Student: The target is a DUF3168 domain-containing protein from Alcaligenaceae, or possibly one domain of it: MKTRVQLYVEGVRAALRAAPGFPAKVEDSPVRAHTFVQDRVITVQPGSETVTEGATPRVNRVREIHLLVHTAGDNGLDLSESIFGAAHPIVMSFSGPGLVQVQELRTDEPRYANGDLERQVITKRYLFYYQTADDSLSE

The starting design is a 71-residue minibinder: SQAAVKEEVNQERLEWIKEEYEFFVEDVEELLQEIEESGSEEDREEKMKEIQELTQLFMEFVMEQLQEMMQ

The predicted pose of the binder on its target:
Amino acid sequence: MKTRVQLYVEGVRAALRAAPGFPAKVEDSPVRAHTFVQDRVITVQPGSETVTEGATPRVNRVREIHLLVHTAGDNGLDLSESIFGAAHPIVMSFSGPGLVQVQELRTDEPRYANGDLERQVITKRYLFYYQTADDSLSE
Amino acid sequence: SQAAVKEEVNQERLEWIKEEYEFFVEDVEELLQEIEESGSEEDREEKMKEIQELTQLFMEFVMEQLQEMMQ
């Protein structure tokens, strides 16, 4: 049984892959994304979660979902902006079971690979507001 | 409760580690097969370095997840 968050992460990955002309490779593995020598890769990973009080028997949950864009070369930051420009409307329009709202949270400062200043990683964080039963992550 | 939420998030982190481990095993097995098939000691040494780098990246990922679970 997959949790609702697992469905959202997989669903966002699938939506990005399905977008015509999406300007990056969608990679499931954060480790593989670091090993690729490519101009542009995006990963989707779940982050931290906060539980907020809801109406019994439902629990309101707020989960960070992170999009990490890996770029290389002198134009890497410009490429990152282009990739996020394509991804953002897809994430903001995403829907799934129990999903109430998607909200943009923040974009982190760029991170650079050790020993290779021309490889950049930028993380954009989203909040997925969703509900479950109090005793389930799937329902 | 905060304890119940943390436990559920930790279970998801463990699932992430498991998924990443499966990718890691796939990649190492492919590299080991390439080493077995290589006719060049230099090529085999390069692929061994690739395995070492991949292992380091995987271990760093696992340590990061474990540190988040221990908070």
């Amino acid at each position: 049984m997959k949790t609702r968050v697992q469905l959202y992460v997989e669903g966002v990955r699938a939506a990005l892959r399905a977008a015509p002309g999406f300007p990056a490779k969608v990679e499931d593995s954060p480790v593989r994304a670091h090993t690729f020598v490519q101009d542009r890769v995006i990963t989707v990973q779940p982050g931290s979660e906060t539980v907020t009080e809801g109406a019994t028997p439902r629990v309101n949950r707020v989960r960070e979902i992170h999009l990490l864009v890996h770029t290389a070369g002198d134009n890497g930051l410009d490429l990152s902006e282009s990739i996020f420009g394509a991804a953002h409307p897809i994430v903001m329009s995403f829907s799934g079971p129990g999903l109430v709202q998607v909200q943009e949270l923040r974009t982190d400062e760029p991170r650079y690979a050790n020993g290779d200043l021309e490889r950049q990683v930028i993380t954009k964080r989203y909040l997925f507001y969703y509900q479950t039963a109090d005793d389930s992550l799937s329902e | 409760s905060q304890a119940a939420v943390k436990e559920e998030v930790n279970q998801e982190r463990l699932e992430w580690i498991k998924e990443e481990y499966e990718f890691f095993v796939e990649d190492v097995e492919e590299l080991l097969q390439e080493i077995e098939e290589s006719g060049s000691e230099e090529d085999r040494e390069e692929k061994m370095k690739e395995i070492q780098e991949l292992t380091q990246l995987f271990m760093e990922f696992v340590m990061e997840q474990l540190q988040e679970m221990m908070q």

How does it sit on the target?

Tutor: Every structure and binding outcome here is a computed prediction, with nothing measured. The binder's first helix makes most of the contacts. Its V5 and E8 rest on target V51 and L137, respectively, while its E12 hydrogen-bonds to target T3 and forms a salt bridge with target R63. Further along, binder W16 lies against target P46, and binder E20 and F23 cover the target's D28 to R32 stretch. Binder E26 and D27 both pair with that arginine. From the second helix, L57 meets target H34, and F61 meets target P30 and V31.

Student: What happens with F23Y and E50L together, one in each helix?

Tutor: Predicted affinity rises sharply, and this mutant becomes the baseline. Y23 keeps the phenylalanine's contacts with target D28, S29 and R32, and its hydroxyl allows a new hydrogen bond to D28. Binder E50 has no lasting contact, whereas L50 lies against target F36, a natural partner for a hydrophobic side chain. Binder L31 and L54 also settle onto F36, and binder L57 onto target T35. Either substitution, or both, could account for the gain.

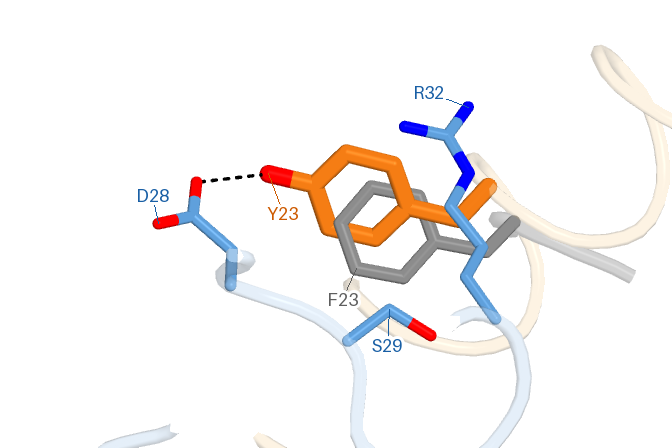
F23Y is shown with target D28, S29 and R32, the old side chain in gray, the new one in orange and target residues in blue. In every panel, a dashed line is a polar contact in that particular model; the discussion ignores those that don't recur across predictions.

Student: How about V9E with E53L?

Tutor: The pair is expected to reduce affinity, so the baseline stands. Binder position 9 only grazes target L137 with either side chain. In the second helix, E53 rests on target T35, but L53 finds no steady partner. Binder L31 and L54 also lose target F36, and binder L57 loses T35. The visible damage is around that patch, though this mutant cannot separate the two substitutions.

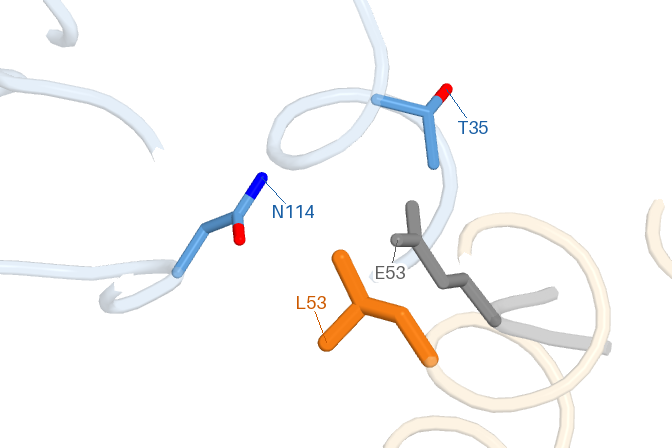
E53L is shown with target T35 and N114.

Student: And E53L alone?

Tutor: The calculation strongly disfavors it. L53 gives up target T35 and just brushes target N114. Binder L50 picks up T35, but the same contacts of binder L31, L54 and L57 disappear again. Glutamate at 53 seems to help seat this part of the binder, perhaps because a polar side chain suits the neighborhood of the threonine.

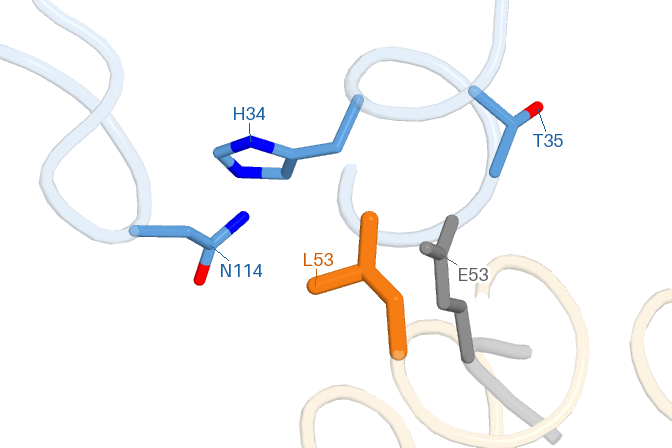
E53L appears beside target H34, T35 and N114.

Student: What does V5A do, near the binder's N-terminus?

Tutor: Predicted affinity falls. In the baseline, the valine sits against target D135 and L137, while alanine makes only glancing contact with target D134 and L137. It is probably too small to fill the space beside this loop. Farther away, binder L31 also loses target F36.

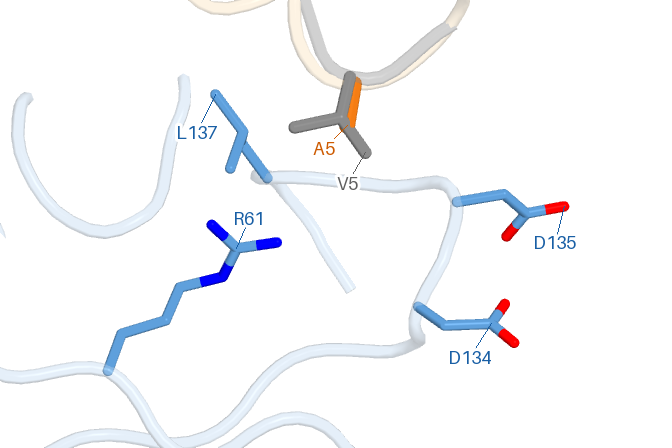
V5A is shown with target R61, D134, D135 and L137.

Student: Suppose the first helix takes both E19L and L31E.

Tutor: That is expected to reduce affinity greatly. Leucine at 19 removes a negative charge near target E10 but makes no steady contact. Glutamate at 31 loses the leucine's contact with target F36. Binder E12, L54 and L57 also lose their packing against target T3, F36 and T35, respectively. A charge replacing a hydrophobic partner of F36 is a plausible cause, but neither substitution is isolated.

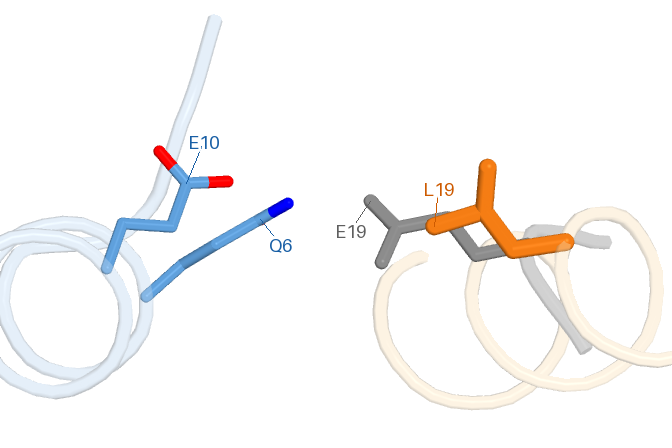
E19L appears with target Q6 and E10.

Student: How does E12N fare?

Tutor: Predicted affinity drops steeply. Binder E12 lies against target T3 and hydrogen-bonds to it. With the shorter, uncharged asparagine, the binder cannot be placed on the target with confidence, so its new contacts are unknown. The glutamate's reach, its charge or both may be needed.

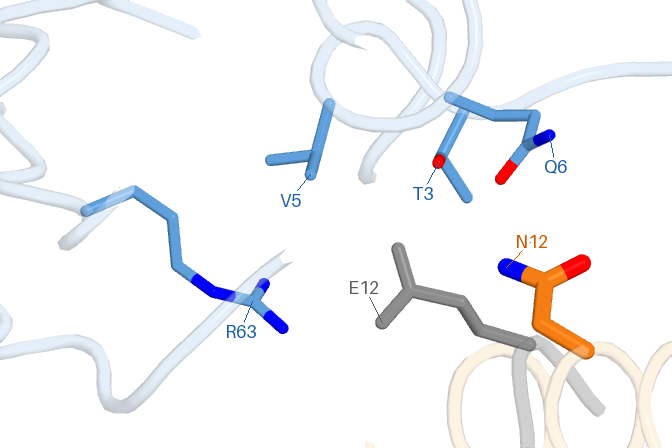
E12N is shown with target T3, V5, Q6 and R63.

Student: What about V9E by itself?

Tutor: It is favored by the calculation and joins F23Y and E50L in the baseline. Both valine and glutamate merely skim target L137, so the contacts do not explain the gain. The result does point to E53L as the harmful member of the earlier pair.

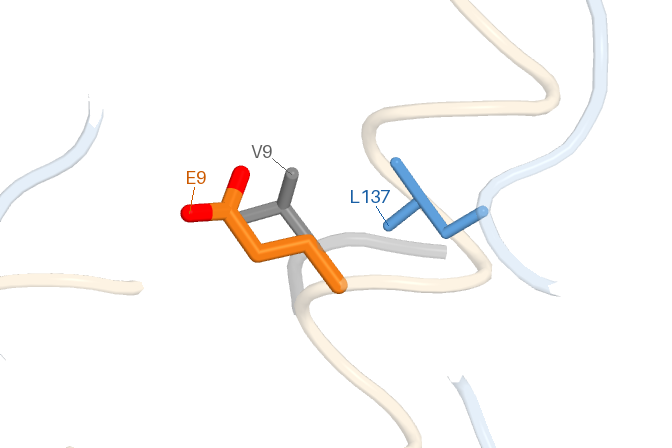
V9E appears beside target L137.

Student: What comes of F58R, in the second helix?

Tutor: A large fall in predicted affinity. Old and new side chains alike have only slight contact with target V31, which offers little explanation. The phenylalanine might support the packing of the binder's own helices, a job that a charged arginine would do poorly.

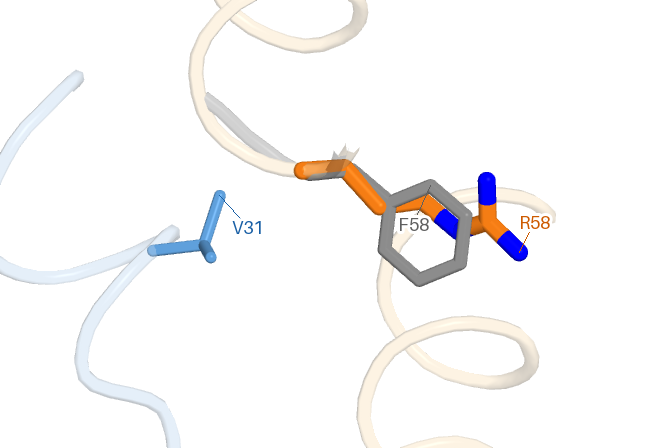
F58R is shown with target V31.

Student: And L50A in the same helix?

Tutor: This is strongly disfavored by the calculation. In the current baseline, L50 touches target T35 and F36 only lightly, and alanine has no steady contact at all. Leucine's hydrophobic bulk seems to matter more than that light touch suggests, possibly by supporting the binder's other leucines around F36.

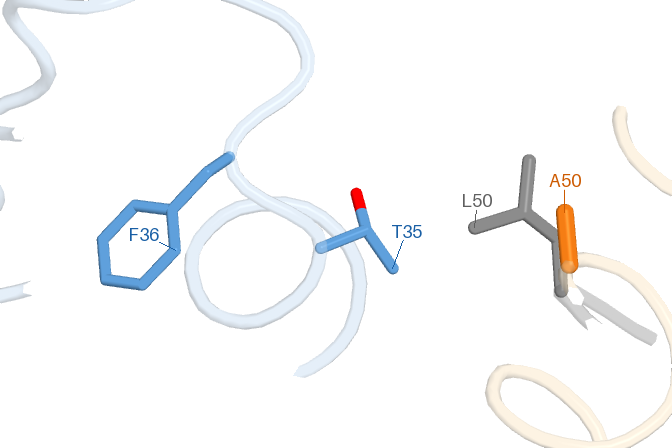
L50A appears with target T35 and F36.

Student: What if E12N is combined with Y23N?

Tutor: Predicted affinity falls far below the baseline. N12 loses the hydrogen bond to target T3 and only grazes T3 and Q6. N23 lies against target R32 and hydrogen-bonds to it, but gives up the tyrosine's contacts with target D28 and S29. Binder W16 shifts from target P46 to P30, and binder D27 and L31 lose target F36. Since E12N is already strongly disfavored alone, the share due to Y23N is unclear.

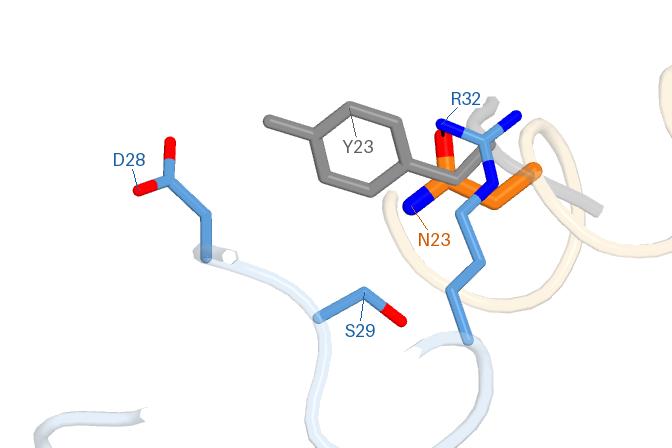
Y23N is shown with target D28, S29 and R32.

Student: How does the first helix take E26I?

Tutor: The substitution is expected to reduce affinity. Binder E26 forms a salt bridge with target R32, which the uncharged isoleucine hardly reaches. Binder V5, E12 and E53 gain contacts with target S136, Q6 and T35, respectively, but these apparently do not make up for the lost charge pair.

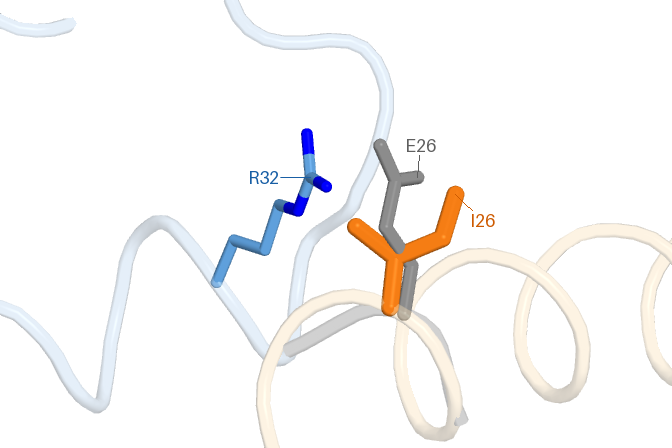
E26I appears beside target R32.

Student: What about L57N, in the second helix?

Tutor: It is expected to enhance affinity and is carried into the baseline. The leucine rests against target H34 and T35, whereas the asparagine hydrogen-bonds to T35. Binder E12 also gains contact with target Q6. Histidine and threonine are both polar, so an amide that can form a hydrogen bond probably suits this spot better than a hydrocarbon.

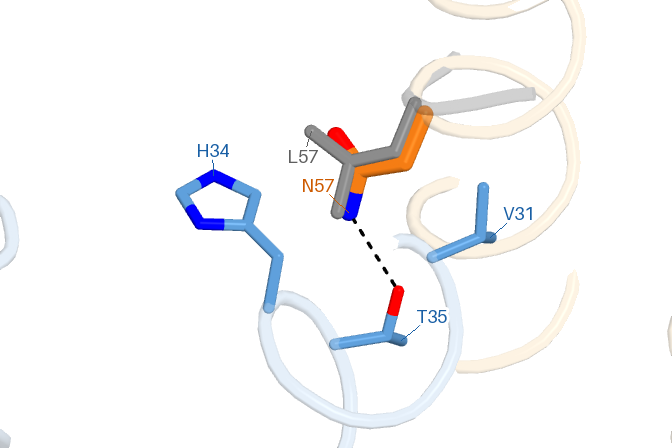
L57N is shown with target V31, H34 and T35.

Student: What does E20G do?

Tutor: The calculation disfavors it heavily. Binder E20 hydrogen-bonds to target S29 and lies across S29, P30 and V31. With glycine, no reliable bound arrangement emerges. Removing the side chain takes away its means of making those contacts, and glycine also tends to destabilize helices, so both effects may contribute.

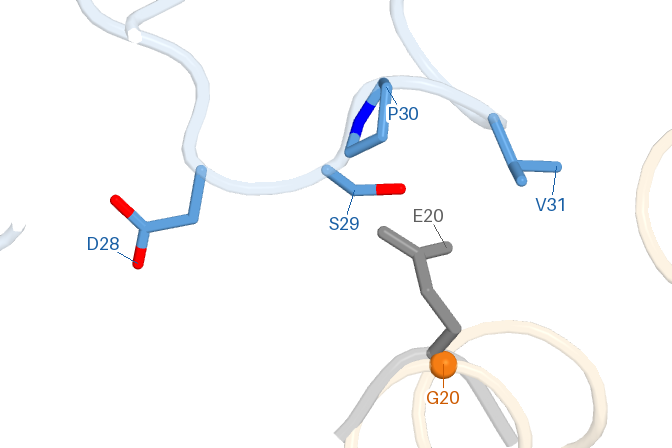
E20G, laid onto the baseline's pose, is shown with target D28, S29, P30 and V31.

Student: How does Y23L compare with the baseline?

Tutor: Predicted affinity falls. Leucine keeps contact with target R32 but loses target D28 and S29, including the hydrogen bond to D28. Binder N57 gains target H34, while binder E12 no longer lies against target T3. Tyrosine's broad ring and polar tip appear to span this stretch better, though this mutant removes both at once.

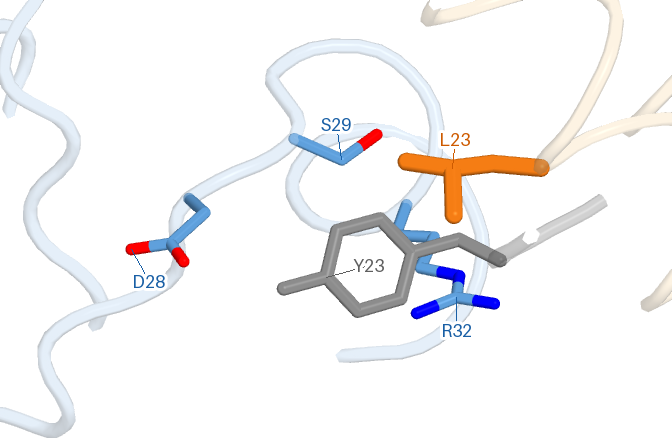
Y23L appears with target D28, S29 and R32.

Student: And E19D, which keeps the charge but shortens the side chain?

Tutor: Predicted affinity is essentially unchanged, so the baseline keeps E19. The glutamate sits near the like charge of target E10, while aspartate has no steady contact. Binder E8 gains a hydrogen bond to the backbone of target S138, and binder W16 gains one to target Q6, but binder E12 loses Q6. Either the repulsion is minor or these shifts cancel out.

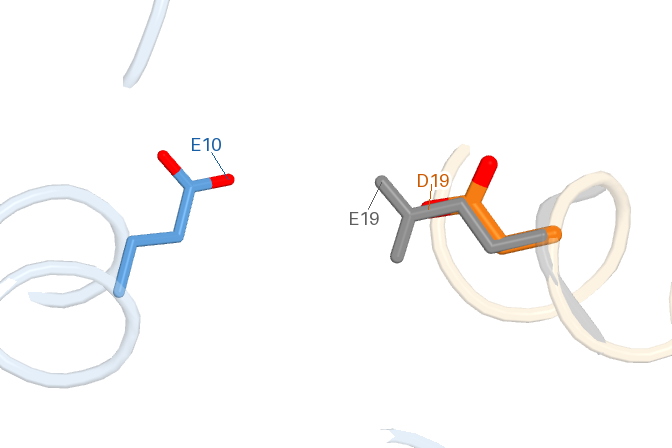
E19D is shown with target E10.

Student: What happens with E9Y?

Tutor: The calculation rates it about level with the baseline, and E9 stays. In this baseline the glutamate rests against target L137, and tyrosine does the same. Binder E8 gains a hydrogen bond to the backbone of target S138, and binder E12 a salt bridge with target R63, with no clear net benefit. Since a neutral residue does as well, charge alone is unlikely to explain the advantage of glutamate over valine here.

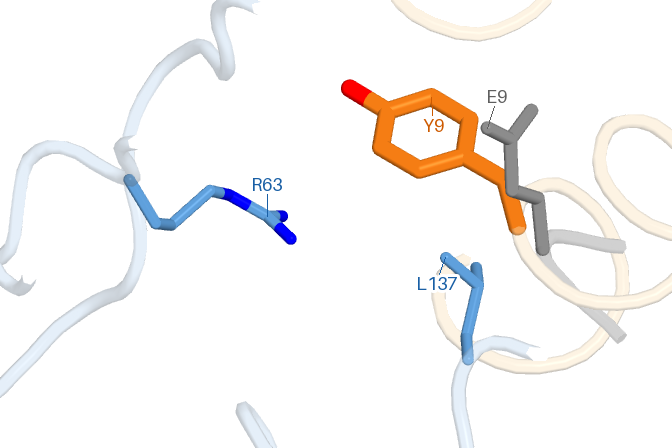
E9Y appears with target R63 and L137.

Student: Which design comes out best overall?

Tutor: The one carrying V9E, F23Y, E50L and L57N. Its predicted affinity is far above that of the start, and its interface is modeled with confidence. Its sequence is: SQAAVKEEENQERLEWIKEEYEYFVEDVEELLQEIEESGSEEDREEKMKLIQELTQNFMEFVMEQLQEMMQ

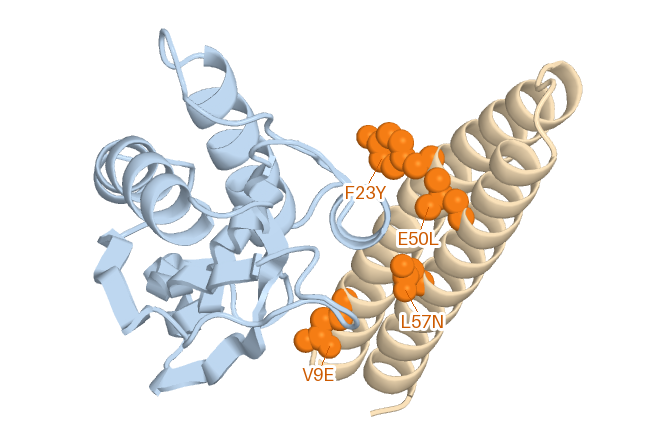
The whole final complex is shown with the target in pale blue, the binder in pale orange and the side chains that differ from the start as orange spheres.

Student: So what does this target want from a binder?

Tutor: The predictions favor a long helix with well-placed acidic residues: E12 to hydrogen-bond with target T3, E20 with target S29, and E26 to pair with target R32. They favor tyrosine at 23 to span target D28, S29 and R32. Beside target L137, they prefer valine to alanine at binder position 5, and accept glutamate or tyrosine at 9. Binder E8, W16, D27 and F61 also line the modeled interface, though no substitution tests them.

Around target F36, the favored surface is hydrophobic, with binder L31 and L54 in contact and L50 close by. Near target T35, polar side chains do better, with glutamate at 53 and asparagine at 57.

The predictions argue against shrinking binder positions 5, 12, 20, 23 or 50, putting a hydrophobic residue at 26 or 53, or replacing F58 with arginine. As L50 and F58 show, a residue with little direct target contact can still matter greatly to predicted affinity.